# Reading a minibinder interface on a DUF3168 domain-containing protein

The starting design is a 72-residue helical minibinder that lies across a helix and neighbouring loops of its target, a DUF3168 domain-containing protein from Pseudonocardia. All structures and binding effects here are computed rather than measured, so they may be mistaken.

Target sequence: MTAAAHDTTSELARDLVFLAVAGDDELAALGFGYATVRVTAGDAPDPLPTGTLELHWSTPEPTTWGRRRQRVCLSVTGHRPADLVTAALGRAGAVLRSLPLPCVPIVAITPSDPLVQLRVGGRVITTGFEVLTRADPRG

Starting binder: SARLEYDRASIAREDDSQLAQLKDQVRRAGREGPEVLDRSDSLRRLVLAAAIVARDRLGDDADLTRIIERLR

Predicted structure:
């Protein structure tokens, strides 16, 4: 995390996304709540327990007008039934698209290419979003 | 403290409908996610900020008062 004042806005946006996903009743019914939704970032995040809904964030990148852009990739860790994974990622995506906007730091959340990845011993299906956040209005 | 003020100002710009949704998430986080709040200063300050704004705009709630006391 950078120490720049505008990175506080990126951090706020990530935290709001976490609260929305971890607090969703439908995801909780699928087994994904505060204990089983996790935020990760960086190049080689530590392994997570099987059955974790992972929100993996890219480093925020500057765009025009002092805005920042960061990507979140959603996945379910471990070997879990494909129908459970599809339902969880579908619902998490719906939560992101219905996040009350404009949330002040979040200008837009747009789907990125949905990635269907077949991996030995790991995640099979991912989905992605780009989160665009405002600069601090005062500077 | 500066982060808390930034978060409060950001949240205060939400309309009442959006704030009510955030309030419900704050209540749930305080009840079901205390371990997560203990290990993330940024999330703790966000939840605290949201609880304060929700209490001030939407009215007293025993859950919000408890969350504010615990997280302050």
């Amino acid at each position: 995390m950078t120490a720049a004042a505008h990175d506080t806005t990126s951090e706020l946006a990530r935290d709001l996304v976490f609260l929305a996903v971890a607090g969703d009743d439908e995801l909780a019914a699928l087994g994904f709540g505060y204990a089983t939704v996790r935020v990760t970032a960086g190049d080689a995040p530590d392994p997570l327990p099987t059955g974790t809904l992972e929100l993996h964030w890219s480093t925020p990148e500057p765009t025009t007008w002092g805005r920042r852009r960061q990507r979140v990739c959603l996945s379910v860790t471990g070997h879990r039934p494909a129908d459970l994974v599809t339902a969880a990622l579908g619902r998490a995506g719906a939560v992101l698209r219905s996040l009350p906007l404009p949330c002040v730091p979040i200008v837009a959340i747009t789907p990125s290419d949905p990635l269907v990845q077949l991996r030995v011993g790991g995640r099979v299906i991912t989905t992605g979003f780009e989160v665009l956040t405002r600069a601090d209005p005062r500077g | 403290s500066a982060r808390l003020e930034y978060d409060r100002a950001s949240i205060a710009r939400e309309d009442d409908s959006q704030l009510a949704q955030l309030k419900d998430q704050v209540r749930r986080a305080g009840r079901e996610g205390p371990e997560v709040l203990d290990r993330s200063d940024s999330l703790r300050r966000l939840v605290l900020a949201a609880a304060i704004v929700a209490r001030d705009r939407l009215g007293d709630d025993a859950d919000l008062t408890r969350i504010i006391e615990r997280l302050r």

In binder helix 1, Arg3 forms salt bridges with target Glu11 and Asp15, while Tyr6 rests on target Thr8, Thr9 and Leu12. Binder Arg13 and Glu14 reach target Val104. Helices 2 and 3 gather around target Tyr34, and helix 4 lays Ser42, Leu43 and Leu46 along the target helix bearing Asp15. Each candidate makes one or more swaps in the best design so far and is compared with it.

## p.Tyr6Ala, p.Arg28Tyr and p.Leu43Met

The predicted change in binding for p.Tyr6Ala, p.Arg28Tyr and p.Leu43Met together is a large decrease. Binder Tyr6 had hydrogen-bonded to target Thr9, Arg28 in helix 2 had paired with target Asp25, and Leu43 had rested on target Asp15 and Phe18. The candidate has no reliable placement, and the loss cannot be assigned to any one swap.

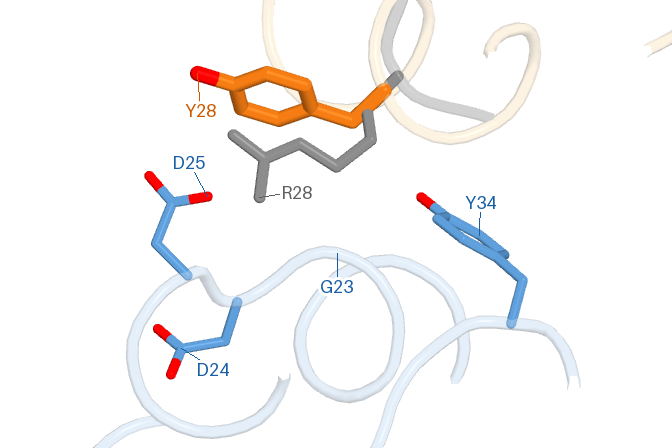
The p.Arg28Tyr swap is overlaid on the earlier pose near target Gly23, Asp24, Asp25 and Tyr34, with the old side chain gray, the new one orange and target residues blue. Only one of the repeated predictions is pictured each time, with dashes for its possible hydrogen bonds; a bond that most other predictions lack is treated as absent in the text.

## p.Arg39Glu

Binding after p.Arg39Glu is predicted to be weaker. Binder Arg39, in helix 3, sits near the like charge of target Arg38, so a reversal looks attractive. Yet glutamate only grazes Arg38 and forms no salt bridge. Binder Tyr6 gains contact with target Arg138, but the contacts leave the decline unexplained.

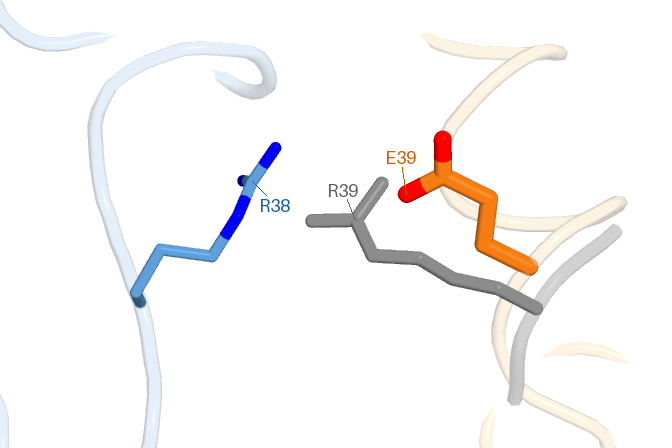
The p.Arg39Glu swap is shown beside target Arg38.

## p.Arg28Glu

With p.Arg28Glu on the binder, predicted affinity falls far below that of the best design so far. Besides pairing with target Asp25, arginine hydrogen-bonds to the backbone of target Gly23 and leans on Tyr34. No dependable pose emerges with glutamate, which probably repels Asp25 and cannot donate that hydrogen bond.

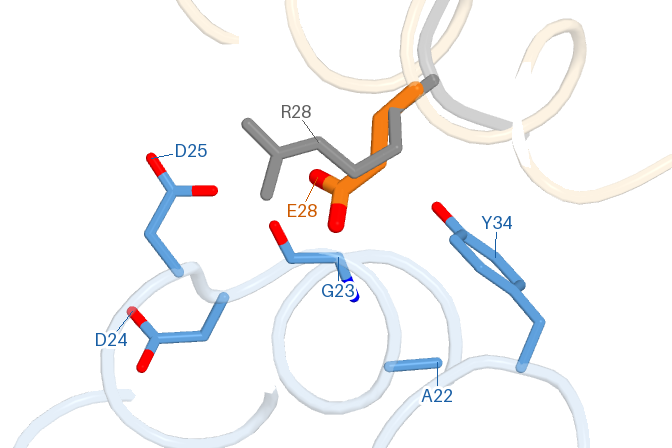
The p.Arg28Glu swap is overlaid on the earlier pose near target Ala22, Gly23, Asp24, Asp25 and Tyr34.

## p.Gln25Arg

Modelled binding strength for the p.Gln25Arg variant seems far lower than for the best design so far. Binder Gln25, in helix 2, lies against target Leu19. Arginine instead forms a salt bridge with target Asp15, and the binder docks differently. A new salt bridge may be worth little if it comes at the expense of the original fit.

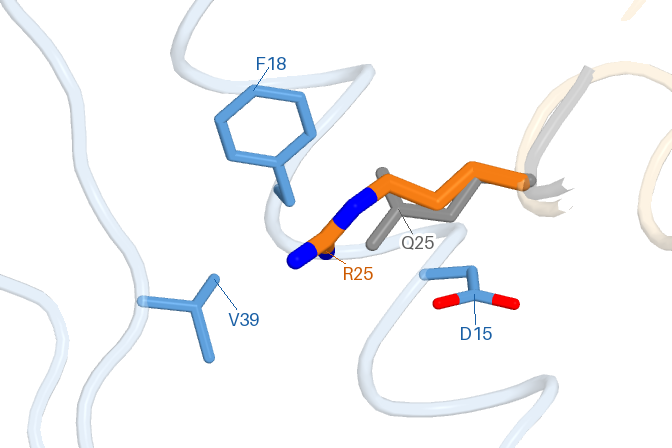
The p.Gln25Arg swap is shown near target Asp15, Phe18 and Val39, with the old binder overlaid on the new pose.

## p.Gln25Phe

The expectation is that p.Gln25Phe greatly weakens binding. Phenylalanine might seem a natural partner for target Leu19, but the candidate finds no convincing position. Both replacements are bulkier than glutamine, which suggests that space here is limited.

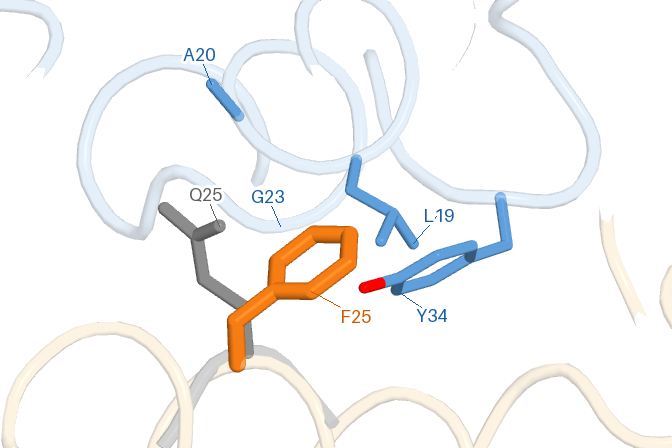
The p.Gln25Phe swap is overlaid on the earlier pose near target Leu19, Ala20, Gly23 and Tyr34.

## p.Arg28Gln, p.Gly33Pro and p.Leu43Phe

For p.Arg28Gln, p.Gly33Pro and p.Leu43Phe, the computed change in binding is a steep decrease. Glutamine removes the charge facing target Asp25, proline constrains a binder loop that skims target Tyr34, and phenylalanine adds bulk beside target Phe18. Any of these could contribute, and the pose is too uncertain to show new contacts.

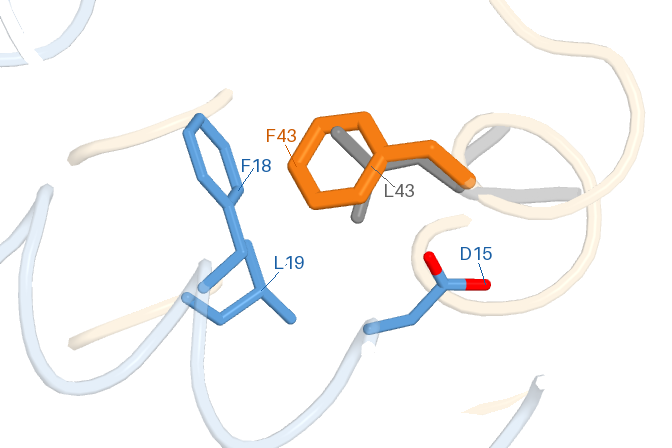
The p.Leu43Phe swap is overlaid on the earlier pose near target Asp15, Phe18 and Leu19.

## p.Ser42Asn

Binding after p.Ser42Asn is expected to be much weaker. Binder Ser42 hydrogen-bonds to target Glu11 and Asp15 from close range. Asparagine can also donate hydrogen bonds, but yields no trustworthy pose, perhaps because its larger side chain does not fit.

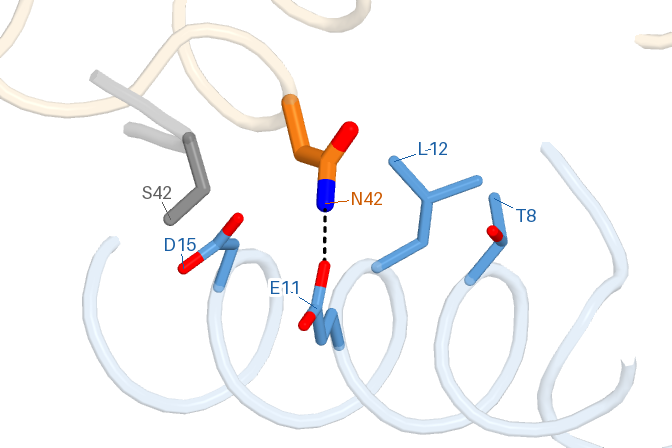
The p.Ser42Asn swap is shown with target Thr8, Glu11, Leu12 and Asp15.

## p.Ala50Gly

The binder carrying p.Ala50Gly has higher predicted affinity than the best design so far. Neither residue at this helix 4 position touches the target consistently. Elsewhere, the backbone of binder Ala29 gains a hydrogen bond to target Tyr34, while binder Arg13 loses contact with target Val104. Glycine usually destabilizes a helix, and any benefit is presumably indirect, perhaps a small adjustment in how the helices settle. The swap is carried forward.

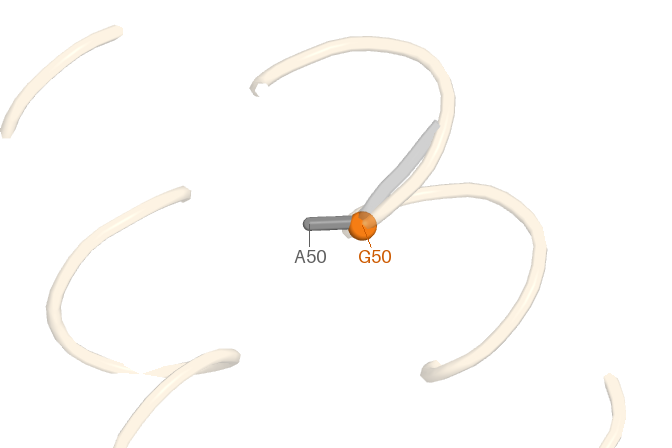
The p.Ala50Gly swap is shown, with no target residue near enough to draw.

## p.Ile11Thr, p.Val36Ile and p.Arg39Lys

Predicted binding strength with p.Ile11Thr, p.Val36Ile and p.Arg39Lys seems far below that of the best design so far. Binder Ile11 had brushed target Val104, Val36 had rested on target Phe18, and Arg39 had neighboured target Arg38. These swaps look mild, yet together they leave no reliable pose, and their separate effects are unknown.

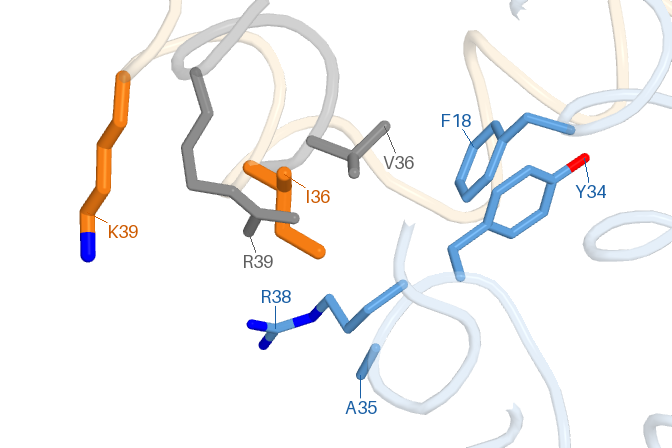
The p.Val36Ile and p.Arg39Lys swaps are overlaid on the earlier pose near target Phe18, Tyr34, Ala35 and Arg38.

## p.Ser42His

The prediction is that p.Ser42His sharply weakens binding. An imidazole ring replaces the small hydroxyl that reaches target Glu11 and Asp15, and the binder's placement becomes uncertain. As with asparagine, crowding is a plausible cause.

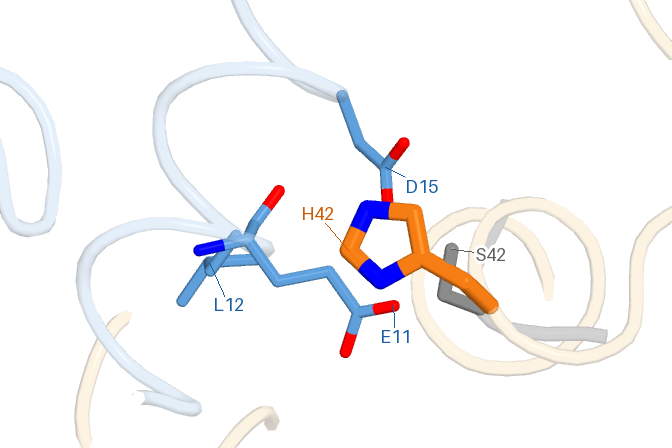
The p.Ser42His swap is overlaid on the earlier pose near target Glu11, Leu12 and Asp15.

## p.Ser10Gln

The modelled change in binding for p.Ser10Gln is an increase. Binder Ser10, in helix 1, touches target Val104. Glutamine keeps that contact and also reaches target Leu12, so its extra length probably fills space between the target's helix and loop. This swap joins Gly50 in the best design so far.

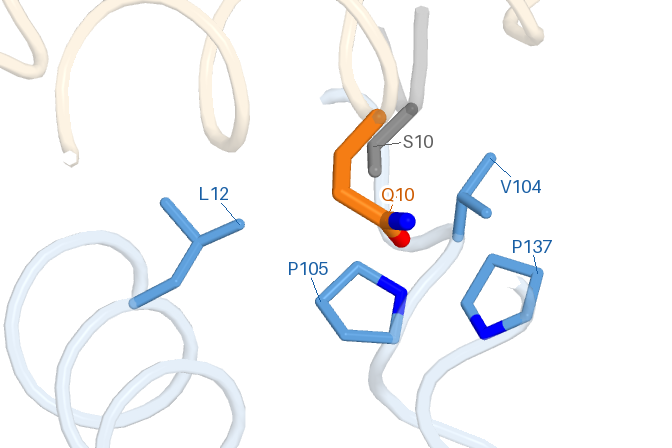
The p.Ser10Gln swap is shown with target Leu12, Val104, Pro105 and Pro137.

## p.Gln18Leu

Binding after p.Gln18Leu is computed to be far weaker. Binder Gln18, in helix 2, lightly touches target Pro100, Leu101 and Pro102. Leucine only grazes Pro102, and the hydrogen bond from binder Ala29 to target Tyr34 disappears. An amide may suit this loop's backbone better, although such light contacts hardly explain so large a loss.

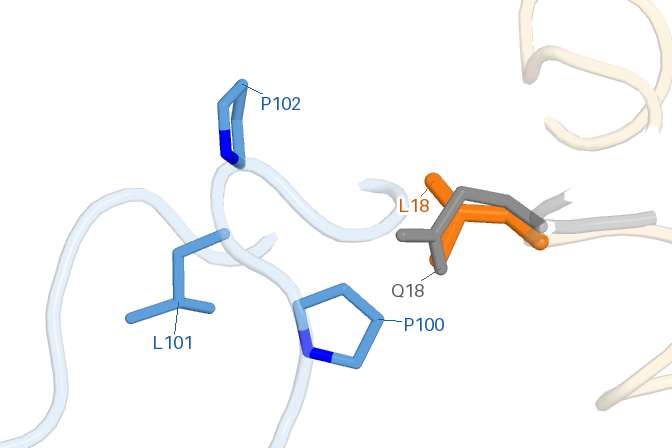
The p.Gln18Leu swap is shown beside target Pro100, Leu101 and Pro102.

## p.Ser42Lys

With p.Ser42Lys on the binder, expected affinity drops far below that of the best design so far. Lysine offers a positive charge where serine bonds to target Glu11 and Asp15, yet no credible pose results. Asparagine, histidine and lysine all exceed serine in size, suggesting that fit matters more here than complementary charge.

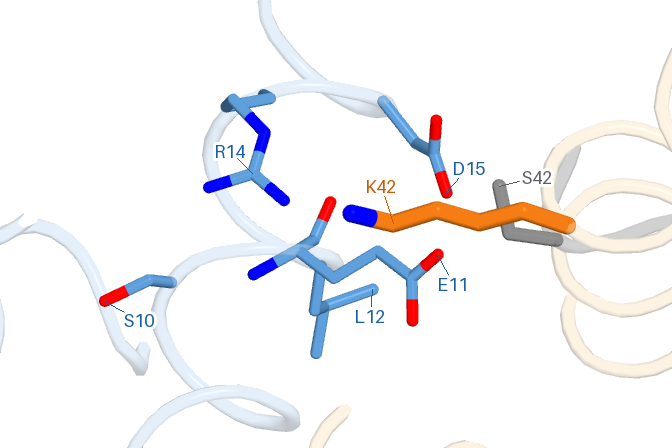
The p.Ser42Lys swap is overlaid on the earlier pose near target Ser10, Glu11, Leu12, Arg14 and Asp15.

## p.Arg39Asp

Computed binding strength for the p.Arg39Asp variant seems much lower than for the best design so far. Aspartate removes the like charge near target Arg38 but finds no lasting partner. Binder Tyr6 trades target Thr9 for Pro137, and binder Gln10 loses target Leu12. Binder Asp7 gains Leu12, and binder Arg45 pairs with target Glu11. Neither acidic replacement exploits Arg38, and why arginine fares better remains unclear.

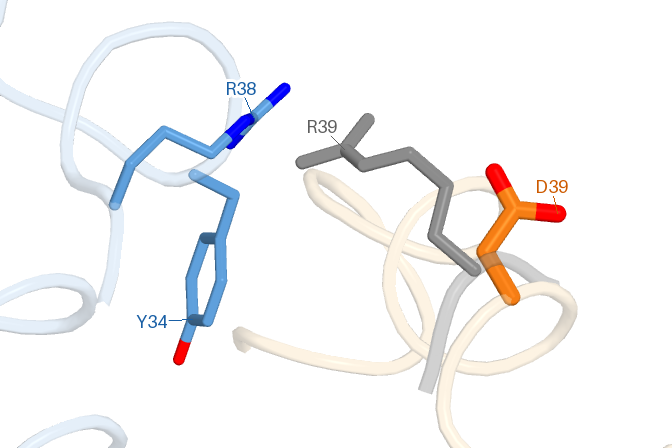
The p.Arg39Asp swap is shown near target Tyr34 and Arg38.

## p.Arg28Lys, p.Glu32Asp and p.Leu43Ala

The forecast is that p.Arg28Lys, p.Glu32Asp and p.Leu43Ala together weaken binding greatly. Binder Lys28 preserves the bonds to target Gly23 and Asp25 and adds packing on Gly23 and Tyr34. Binder Asp32 rests on Tyr34, as glutamate did. Ala43, however, loses target Phe18 and scarcely reaches Asp15, while binder Arg3 leaves target Thr8. The missing leucine is the likeliest cause, though it is not tested alone.

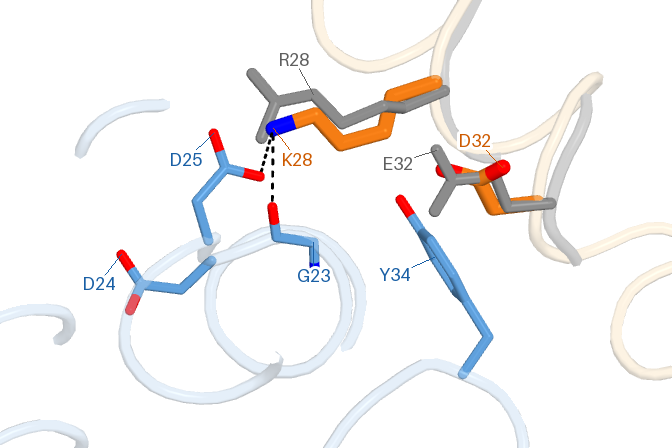
The p.Arg28Lys and p.Glu32Asp swaps are shown with target Gly23, Asp24, Asp25 and Tyr34.

## p.Arg13Glu, p.Glu14Met and p.Arg28Lys

The predicted change in binding for p.Arg13Glu, p.Glu14Met and p.Arg28Lys is an increase. Binder Arg13 had faced the like charge of target Arg134, and glutamate turns this into a salt bridge while still touching target Val104. In the adjoining binder loop, Met14 gives up a hydrogen bond to the Val104 backbone but lies against both Val104 and target Leu16. Lys28 again keeps arginine's polar contacts and packs on target Gly23 and Tyr34.

Elsewhere, binder Tyr6 reaches target Pro137, Gln10 hydrogen-bonds to target Arg134, and Arg45 pairs with target Glu11. Binder Arg3 loses target Thr8, and Ser42 loses its hydrogen bond to Glu11. No single swap can take the credit, and all three are carried forward.

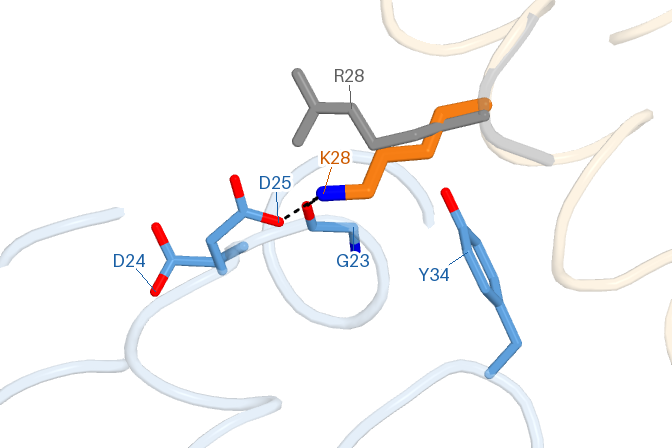
The p.Arg28Lys swap is shown with target Gly23, Asp24, Asp25 and Tyr34.

## p.Asp7Ser

Binding after p.Asp7Ser is modelled as much weaker. Binder Asp7, in helix 1, only brushes target Thr8 and Leu12, and serine makes no persistent contact. The pose shifts, separating binder Met14 from target Leu16 and binder Leu43 from target Leu19, and breaking a hydrogen bond between binder Gln18 and target Pro102. Aspartate may therefore help position the binder despite contributing little directly.

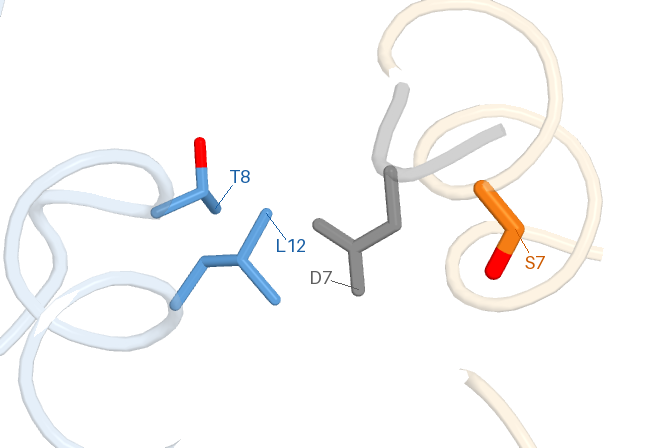
The p.Asp7Ser swap is shown beside target Thr8 and Leu12.

## p.Leu46Val

With p.Leu46Val on the binder, predicted affinity roughly matches that of the best design so far. Leucine spans target Leu12, Asp15, Leu16 and Leu19, whereas the shorter valine reaches only Leu12 and Asp15. Binder Gln25 gains contact with Leu19, which may compensate. The swap is not kept.

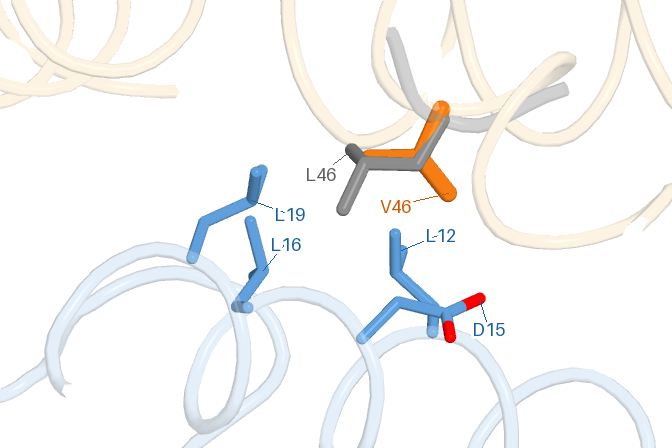
The p.Leu46Val swap is shown with target Leu12, Asp15, Leu16 and Leu19.

## p.Gln10Tyr, p.Gln18Trp and p.Leu43Phe

Expected binding strength with p.Gln10Tyr, p.Gln18Trp and p.Leu43Phe seems far lower than for the best design so far. Binder Tyr10 spreads over more of the target but loses the hydrogen bond to Arg134. Trp18 lies on target Leu99, Pro100 and Cys103, without glutamine's bonds to the Pro100 and Pro102 backbone. Phe43 keeps leucine's packing partners but loses a backbone hydrogen bond to target Asp15.

Binder Gln25 and Arg39 gain contacts, while Lys28 and Ala29 lose interactions with target Tyr34 and Val36 leaves target Phe18. Added bulk apparently fails to repay these losses, though the swaps cannot be judged separately.

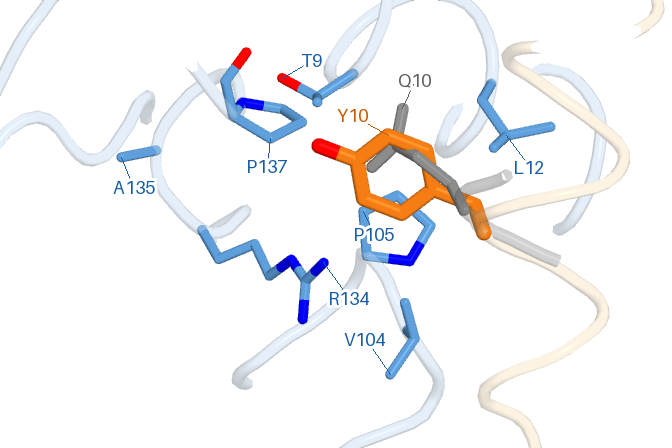
The p.Gln10Tyr swap is shown with target Thr9, Leu12, Val104, Pro105, Arg134, Ala135 and Pro137.

## The final design

The best design overall carries p.Ser10Gln, p.Arg13Glu, p.Glu14Met, p.Arg28Lys and p.Ala50Gly. It is predicted to bind far better than the starting design, and its interface is modelled with confidence.

Final binder: SARLEYDRAQIAEMDDSQLAQLKDQVRKAGREGPEVLDRSDSLRRLVLAGAIVARDRLGDDADLTRIIERLR

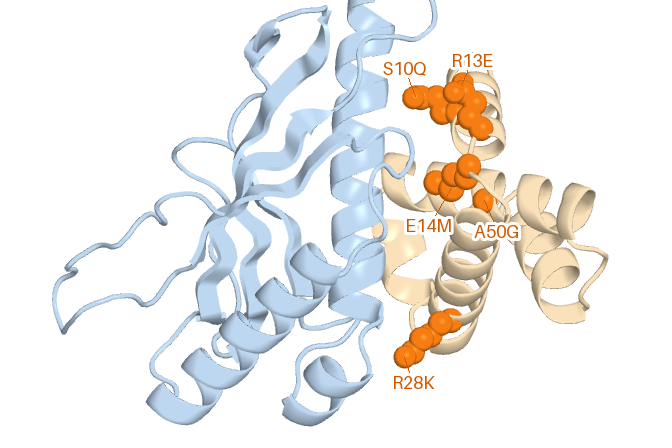
The final complex shows the target in pale blue and the binder in pale orange, with side chains that differ from the start as orange spheres.

## What this target wants from a binder

Along the target helix, the predictions favor a small hydroxyl at binder position 42, beside target Glu11 and Asp15, with binder Arg45 pairing with Glu11. Aliphatic side chains at binder positions 36, 43, 46 and 47 cover target Leu12, Leu16, Phe18 and Leu19, and position 46 tolerates valine. Near target Gly23 and Asp25, the predictions favor lysine or arginine at binder position 28, with binder Ala29 and Glu32 resting on target Tyr34.

At the other loops, they favor binder Tyr6 against target Pro137 and glutamines at positions 10 and 18, which bond to target Arg134 and the backbone around Pro100. Binder Glu13 opposite Arg134 and Met14 against target Leu16 and Val104 are supported as a group with Lys28. Gly50 appears to help indirectly.

The predictions discourage larger side chains at binder positions 25 and 42, acids at 28 and 39, and leucine at 18. They also favor keeping Asp7 and, less certainly, Leu43, which is only ever replaced alongside other swaps.